The target was a Fido domain-containing protein from Corynebacterium.

Target sequence: MLVELACAVNQGCGDRITESGEPESYLGFTVDRASLESAVYAPFQLLSGHPRYASVFDRGATLTVHIAITHPFADGNKRTALIVGLTYLRLFSIHVRAPKGKEPDLATGEEGTQLMEYIVTHSANLDSVIAHTSRAFQRWADIDDLAQRYRQK

Starting minibinder sequence: MKTLAEKLDGLALSQEEFIDIAVDEYAENEGIDLDEYDFDSVTPSNVGISIDGRALILLKIAEKKRKEKEQ

Co-folded model of the target and the binder:
Amino acid sequence: MLVELACAVNQGCGDRITESGEPESYLGFTVDRASLESAVYAPFQLLSGHPRYASVFDRGATLTVHIAITHPFADGNKRTALIVGLTYLRLFSIHVRAPKGKEPDLATGEEGTQLMEYIVTHSANLDSVIAHTSRAFQRWADIDDLAQRYRQK
Amino acid sequence: MKTLAEKLDGLALSQEEFIDIAVDEYAENEGIDLDEYDFDSVTPSNVGISIDGRALILLKIAEKKRKEKEQ
Repeated sequence: MLVELACAVNQGCGDRITESGEPESYLGFTVDRASLESAVYAPFQLLSGHPRYASVFDRGATLTVHIAITHPFADGNKRTALIVGLTYLRLFSIHVRAPKGKEPDLATGEEGTQLMEYIVTHSANLDSVIAHTSRAFQRWADIDDLAQRYRQK
Repeated sequence: MKTLAEKLDGLALSQEEFIDIAVDEYAENEGIDLDEYDFDSVTPSNVGISIDGRALILLKIAEKKRKEKEQ
């Protein structure tokens, strides 16, 4: 279930630390559950029996956008939102890793940060932001696929 | 041949149905034996920024759901 995934991802994304140096115990568990449930079911909405979000990219983008703007966690909502969306793509064999070595995934890179800032500053136009996010995911996947082909030569 | 994502495009499936299909194909493609896999090794620290670690979380979640249904 994507609710449990989002909570597990958020446990790794918070940067709040207790005075003893331990992570805050509420990370991944301090959540507006109703908002999170709404966010993770949004990609699977039907309009008159047809999927509102037909492609894997549209569904992954909808996950990212809804988590980012509904802000269901105490901390780490932007990073959680991005990672959950990209993990959804990965389940369908869509790879969006950086092309070089052991570098962090796009969730920690400058392009991911810029995307998340765009989403939260343009959230008044939900469908436009979802489409923008879906196009970014497609571009990142295309870049990774091309890089993989060159390595196999 | 179409990718899994292309095969599923436009289908009206539930969240659970999409995830079950994806988890089964991911495990097959990665050579993961769900009967022998140590699901307890998947922790938030394992999966913080790693996309591959996130796929293991989904496998853990799907396996727990299957076991609960069998009980």

All structures and outcomes described here were predicted by computer, and none was confirmed by experiment.

The first variant, F18L+I61R, was made from the starting binder, which served as the baseline, meaning the best design so far. In helix 2, binder F18 lay against target F44 and R59, and in helix 3, I61 met target M1. The modelled interface deteriorated, and the binder could not be placed reliably. Either the lost aromatic ring or the new charge beside a methionine could have been responsible.

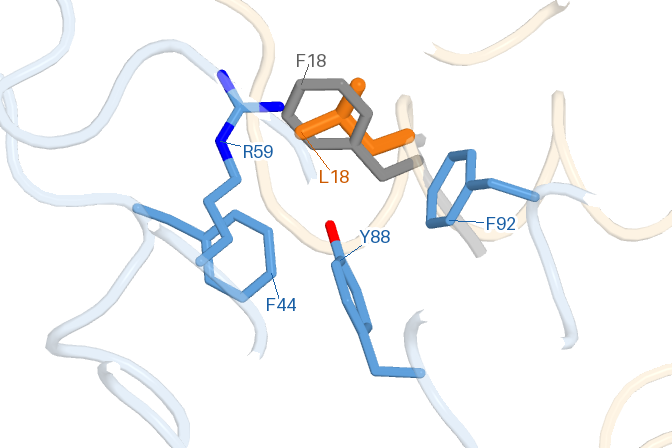
F18L near target F44, R59, Y88 and F92, with the old side chain in gray, the new one in orange and target residues in blue. Here and below, any dashes link polar atoms that lie close in one sampled model; a bond that most other predictions lack is treated as absent in the text.

Q15D replaced a helix 2 glutamine that hydrogen-bonded to the backbone of target L2 and V40 and rested against L2 and F44. It was predicted to impair binding severely. No dependable pose emerged. Aspartate is shorter, charged and unable to donate side-chain hydrogen bonds, so it probably could not reproduce the amide's links to the backbone.

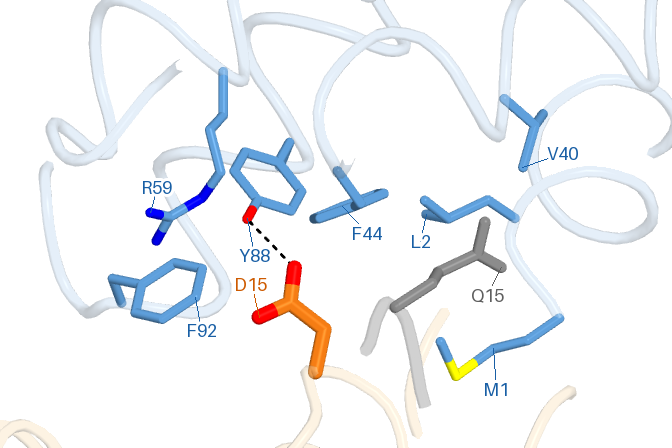
Q15D with nearby target residues, including L2, V40 and F44.

A12I+F18Y changed a loop alanine that grazed target L46, G49 and P51, along with the phenylalanine lying on target F44 and R59. The modelled interface deteriorated, leaving the binder's position uncertain. Tyrosine kept the ring, so its hydroxyl or the bulkier loop residue may have fitted poorly.

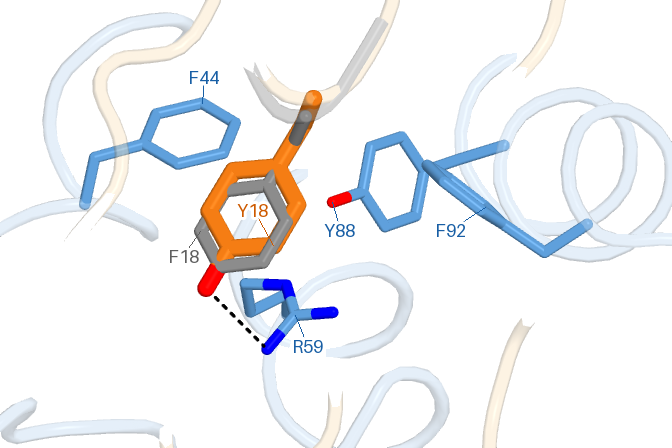
F18Y beside target F44, R59, Y88 and F92.

E16F put an aromatic ring in place of a helix 2 glutamate that only brushed target M1. The modelled interface was essentially unchanged, and the baseline was kept. The ring settled against M1, but this extra contact apparently brought no net benefit.

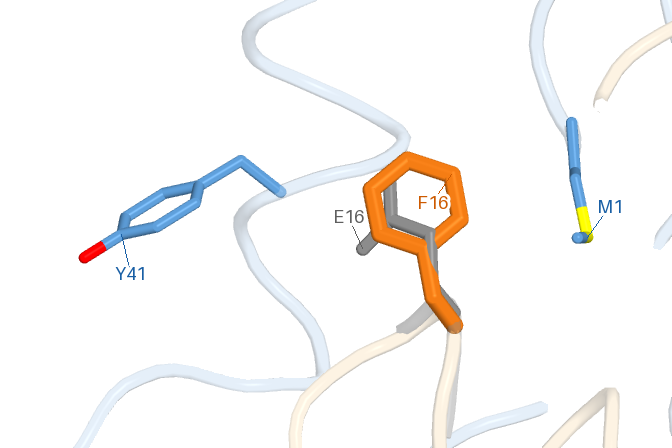
E16F beside target M1 and Y41.

F18E+P44F replaced the ring on target F44 and R59 together with a binder loop proline that skimmed target A8. The pair was predicted to impair binding greatly and gave no trustworthy pose. Although glutamate can pair with arginine, it was probably a poor partner for target F44. Removing the proline may also have altered the loop.

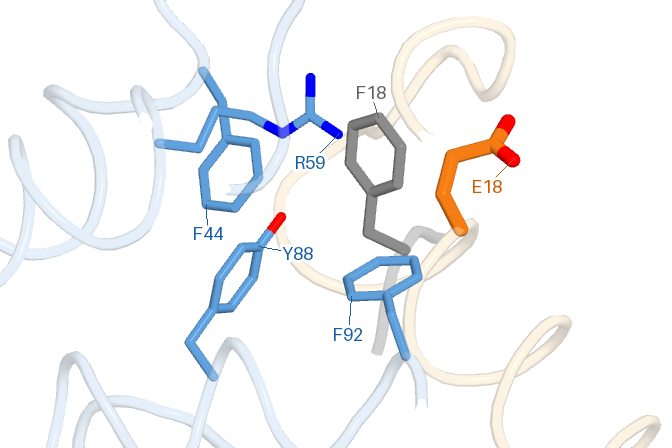
F18E among target F44, R59, Y88 and F92.

E16L returned to the glutamate at the edge of target M1. The modelled interface deteriorated sharply, and the binder's placement became unreliable. Since phenylalanine had been tolerated here, loss of the charge alone was an unlikely cause, and the contacts offered no explanation.

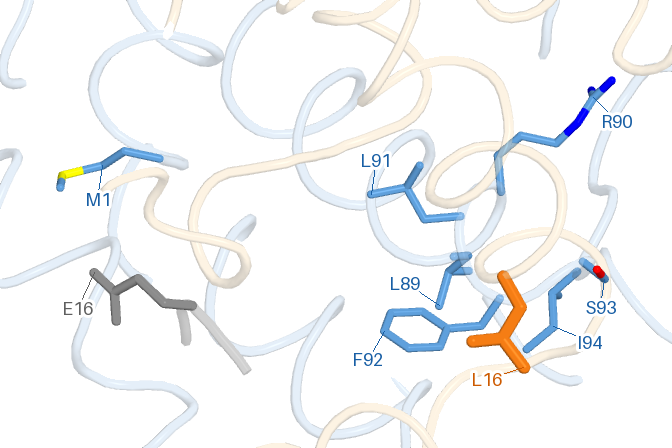
E16L laid onto the baseline pose, with target M1 and L89 through I94.

D9N+K64N altered a loop aspartate lightly touching target A54 and S55 and a helix 3 lysine with no lasting target contact. The modelled interface improved greatly, and both replacements entered the baseline. Neither asparagine made new contacts, but elsewhere binder E16 now lay against target M1, and V23 and Y26 against target L91. Removing the two charges may have helped seat helix 2 indirectly, though neither replacement could be credited alone.

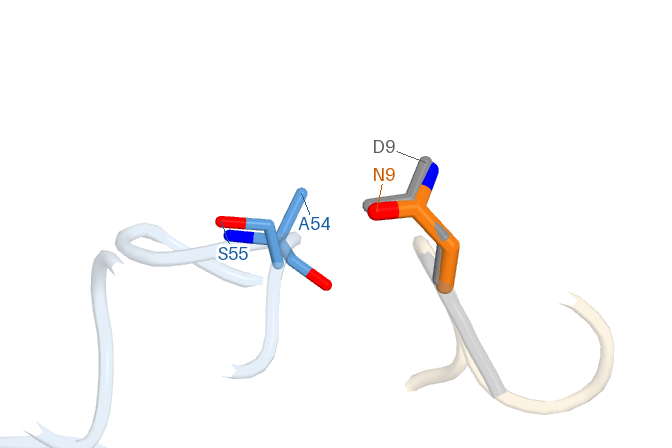
D9N beside target A54 and S55.

D20S exchanged a helix 2 aspartate that made only glancing contact with target M1. It was predicted to impair binding strongly. Serine had no consistent target partner. Binder Q15 and E16 gained contacts with target Y41, but V23 and Y26 left target L91, and D52 lost its salt bridge to target R90. The aspartate may therefore have helped position the helix.

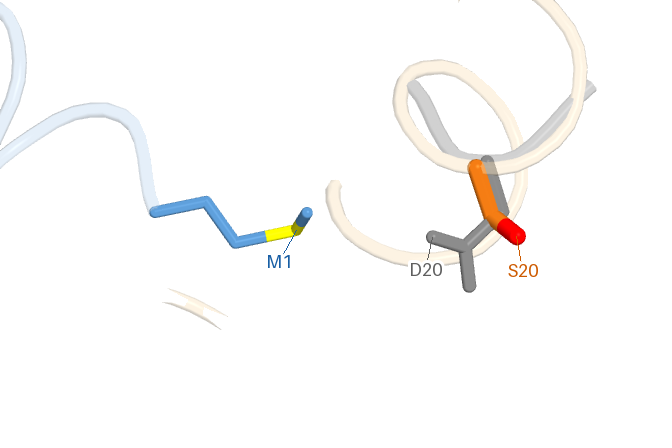
D20S near target M1.

A22I+V23L enlarged two helix 2 residues, A22 on target L91 and F92, and V23 on L91. The modelled interface deteriorated markedly, with no well-defined pose. The helix may have approached this hydrophobic patch too closely to accept larger side chains, although the two effects were not separated.

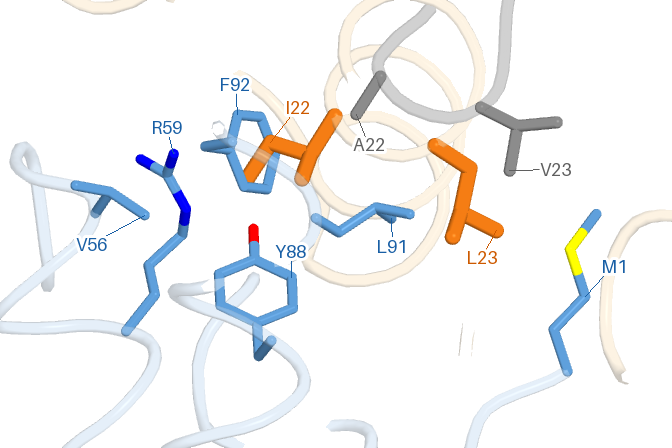
A22I+V23L laid onto the baseline pose, with target residues including Y88, L91 and F92.

In helix 3, D52Y+I57W replaced the aspartate paired with target R90 and an isoleucine resting on target L5 and A8. This variant was predicted to impair binding. Tryptophan kept both contacts and added a hydrogen bond to the backbone of target E4, whereas tyrosine found no stable partner. Binder I51 also left target L86, and I61 left target L5. These losses, with that of the salt bridge, plausibly outweighed the gains.

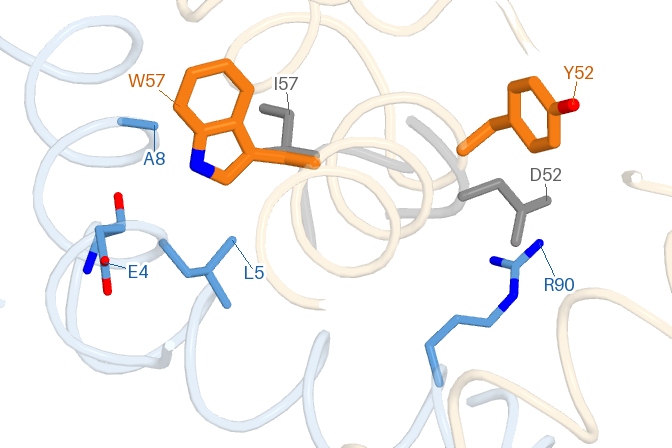
D52Y+I57W with target E4, L5, A8 and R90.

L13E introduced a charge at a loop leucine that just reached target F44. The modelled interface deteriorated severely, and no pose could be assigned with confidence. So faint a contact did not explain the result, but the leucine may have supported the binder's own structure just ahead of Q15.

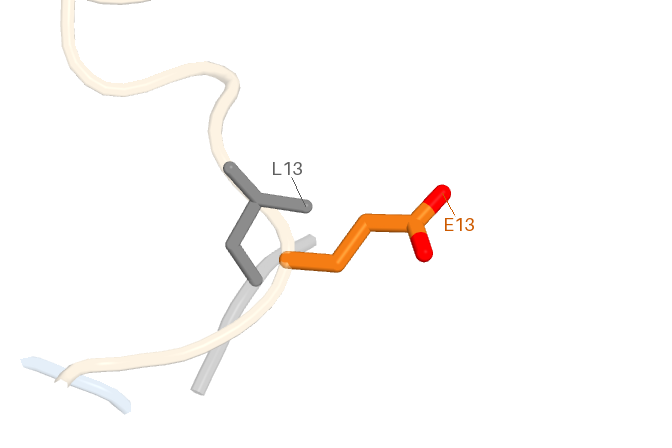
L13E, with no target residue close enough to be drawn.

Y26Q+L58I changed a helix 2 tyrosine lying on target R90 and L91 and a helix 3 leucine touching target L5 and L91. Together they were predicted to impair binding greatly. Glutamine still met L91 and hydrogen-bonded to its backbone and to target S93, but isoleucine made no lasting contact. The binder shifted, losing the D52 salt bridge and contacts at V23 and I51. The new hydrogen bonds apparently could not offset these losses.

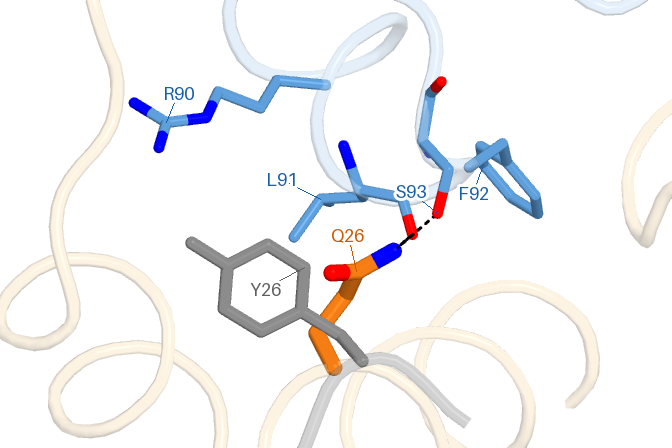
Y26Q beside target R90, L91, F92 and S93.

Q15N+I51S shortened the glutamine bonded to the backbone of target L2 and V40 and replaced a loop isoleucine on target L86 and R90. The modelled interface deteriorated steeply, leaving no reliable arrangement. As with Q15D, a shorter side chain may have failed to reach the backbone, though the serine could also have contributed.

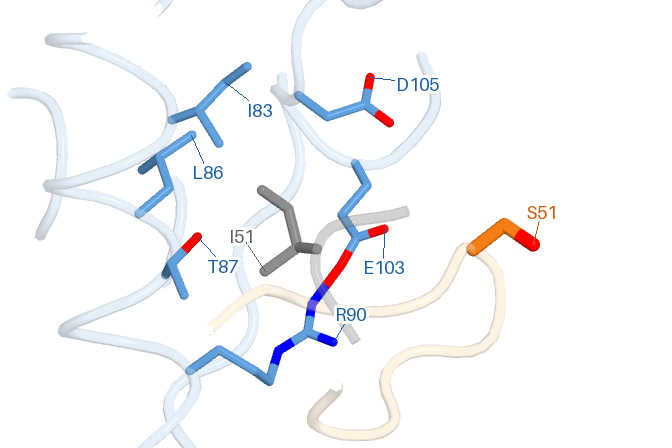
I51S laid onto the baseline pose, with target residues including I83, L86, T87 and R90.

L58V trimmed the leucine spanning target L5 and L91. On its own, it was predicted to impair binding severely. Valine held no steady contact, and the binder moved, taking V23 off target L91 and I51 off target L86 and R90. Valine and isoleucine both branch close to the backbone, so the two variants at this position suggested that leucine's shape and reach mattered more than hydrophobicity alone.

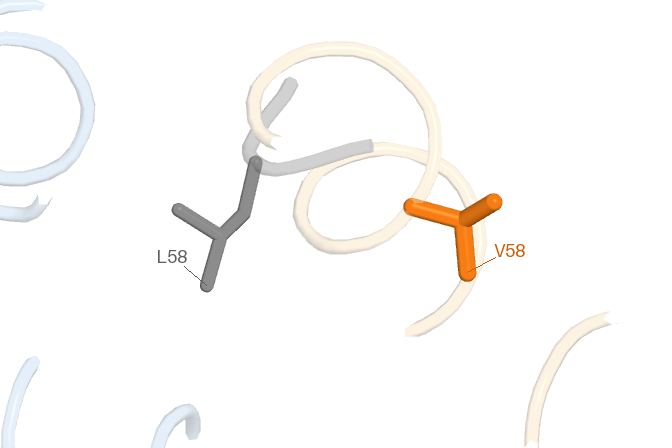
L58V with the baseline binder laid onto the new pose, and no target residue near enough to be drawn.

D20R reversed the charge of the aspartate bordering target M1. The modelled interface deteriorated sharply. Arginine did not engage the target consistently, and binder I19, V23 and Y26 all lost contact with target L91. Serine had behaved similarly, which pointed to an indirect role for the aspartate, perhaps through its negative charge.

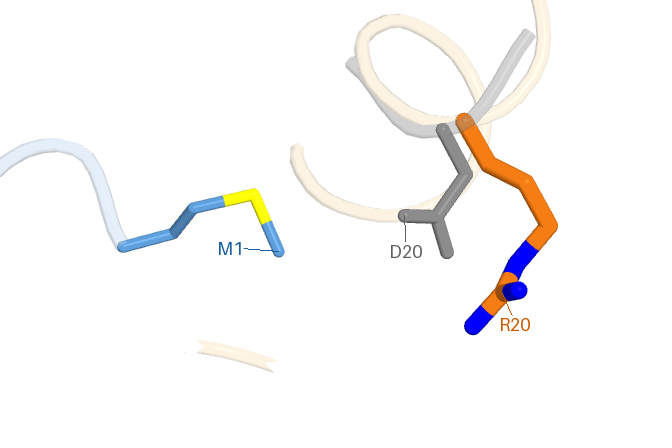
D20R near target M1.

A5W+V23L enlarged a helix 1 alanine on target V56 and the valine on target L91. The combination was predicted to impair binding. Tryptophan spread across target V56, F57, F92 and I94, but leucine only grazed L91. Binder I19 and Y26 also left L91, and E16 left target M1. Either replacement could have unseated helix 2, although V23L had now appeared in two unfavorable variants.

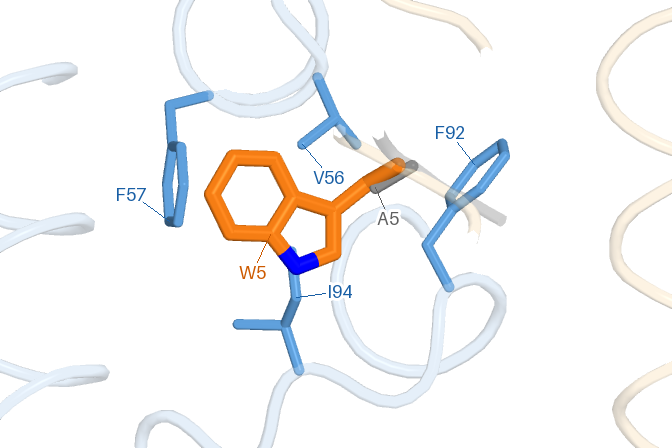
A5W with target V56, F57, F92 and I94.

R54A cut back a helix 3 arginine that lay against target I83 and T87. The modelled interface improved, and this variant became the baseline. Alanine kept the T87 contact, binder I49 gained target G12 and C13, and N29 hydrogen-bonded to target S93, while P44 left target Q11 and I57 left target A8. Removing a long, charged side chain from a largely nonpolar surface probably let the neighboring loop move in.

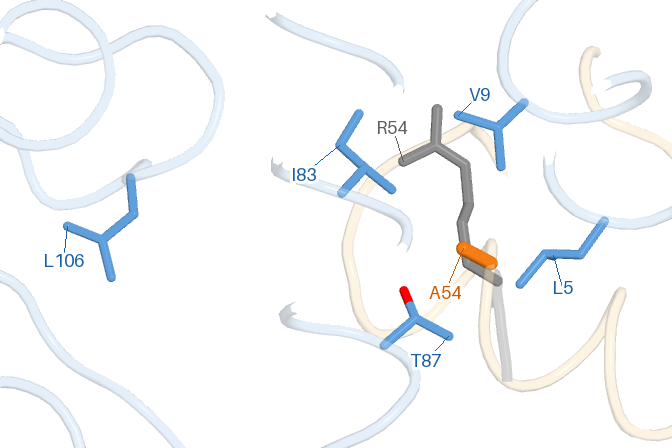
R54A with target L5, V9, I83, T87 and L106.

I51G+A55L removed the loop side chain on target L86 and R90 and enlarged a helix 3 alanine that skimmed target T87 and R90. The pair was predicted to improve binding, and both replacements were kept. Glycine only brushed R90, while leucine lay against R90 and L91. Binder Y26, N29 and L58 lost contacts with target L91, S93 and L2, respectively. Leucine may have covered the patch more effectively from the helix, or glycine may have relaxed the loop, but neither was tested alone.

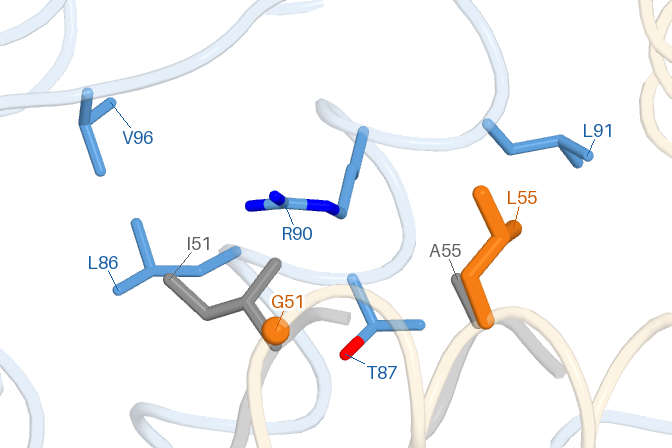
I51G+A55L with target L86, T87, R90, L91 and V96.

The best design overall carried D9N+I51G+R54A+A55L+K64N. Its interface was modelled with confidence, and the replacements together were predicted to improve binding greatly over the start.

Final sequence: MKTLAEKLNGLALSQEEFIDIAVDEYAENEGIDLDEYDFDSVTPSNVGISGDGALLILLKIAENKRKEKEQ

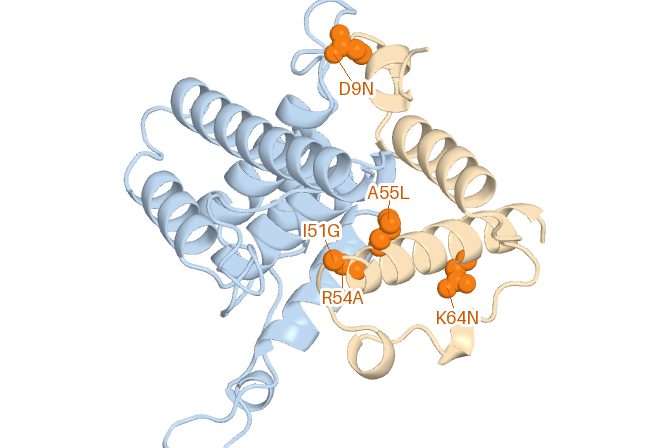
The whole final complex, with the target in pale blue, the binder in pale orange and the side chains that differ from the start as orange spheres.

The predictions favored a binder that combined a few polar anchors with closely fitted hydrophobic side chains. The clearest anchor was glutamine at position 15, reaching the backbone of target L2 and V40. The final model also retained the salt bridge from D52 to target R90 and the backbone hydrogen bond from G10 to target A54. Among the hydrophobic residues, leucine was preferred at position 58 against target L5, and phenylalanine appeared best at position 18 against target F44 and R59, although it was never replaced alone. Binder I19, A22, V23 and L55 surrounded target L91, and a small residue at position 54 suited target T87. Away from the main contacts, the predictions favored keeping L13 and D20 and adopting the asparagines at positions 9 and 64 as a pair.

They disfavored shorter side chains at position 15, leucine at 16, valine or isoleucine at 58, and probably extra bulk at 22 and 23. New contacts from a tryptophan or a hydrogen bond brought no predicted advantage in variants that also pulled helix 2 off target L91 or broke the salt bridge to target R90.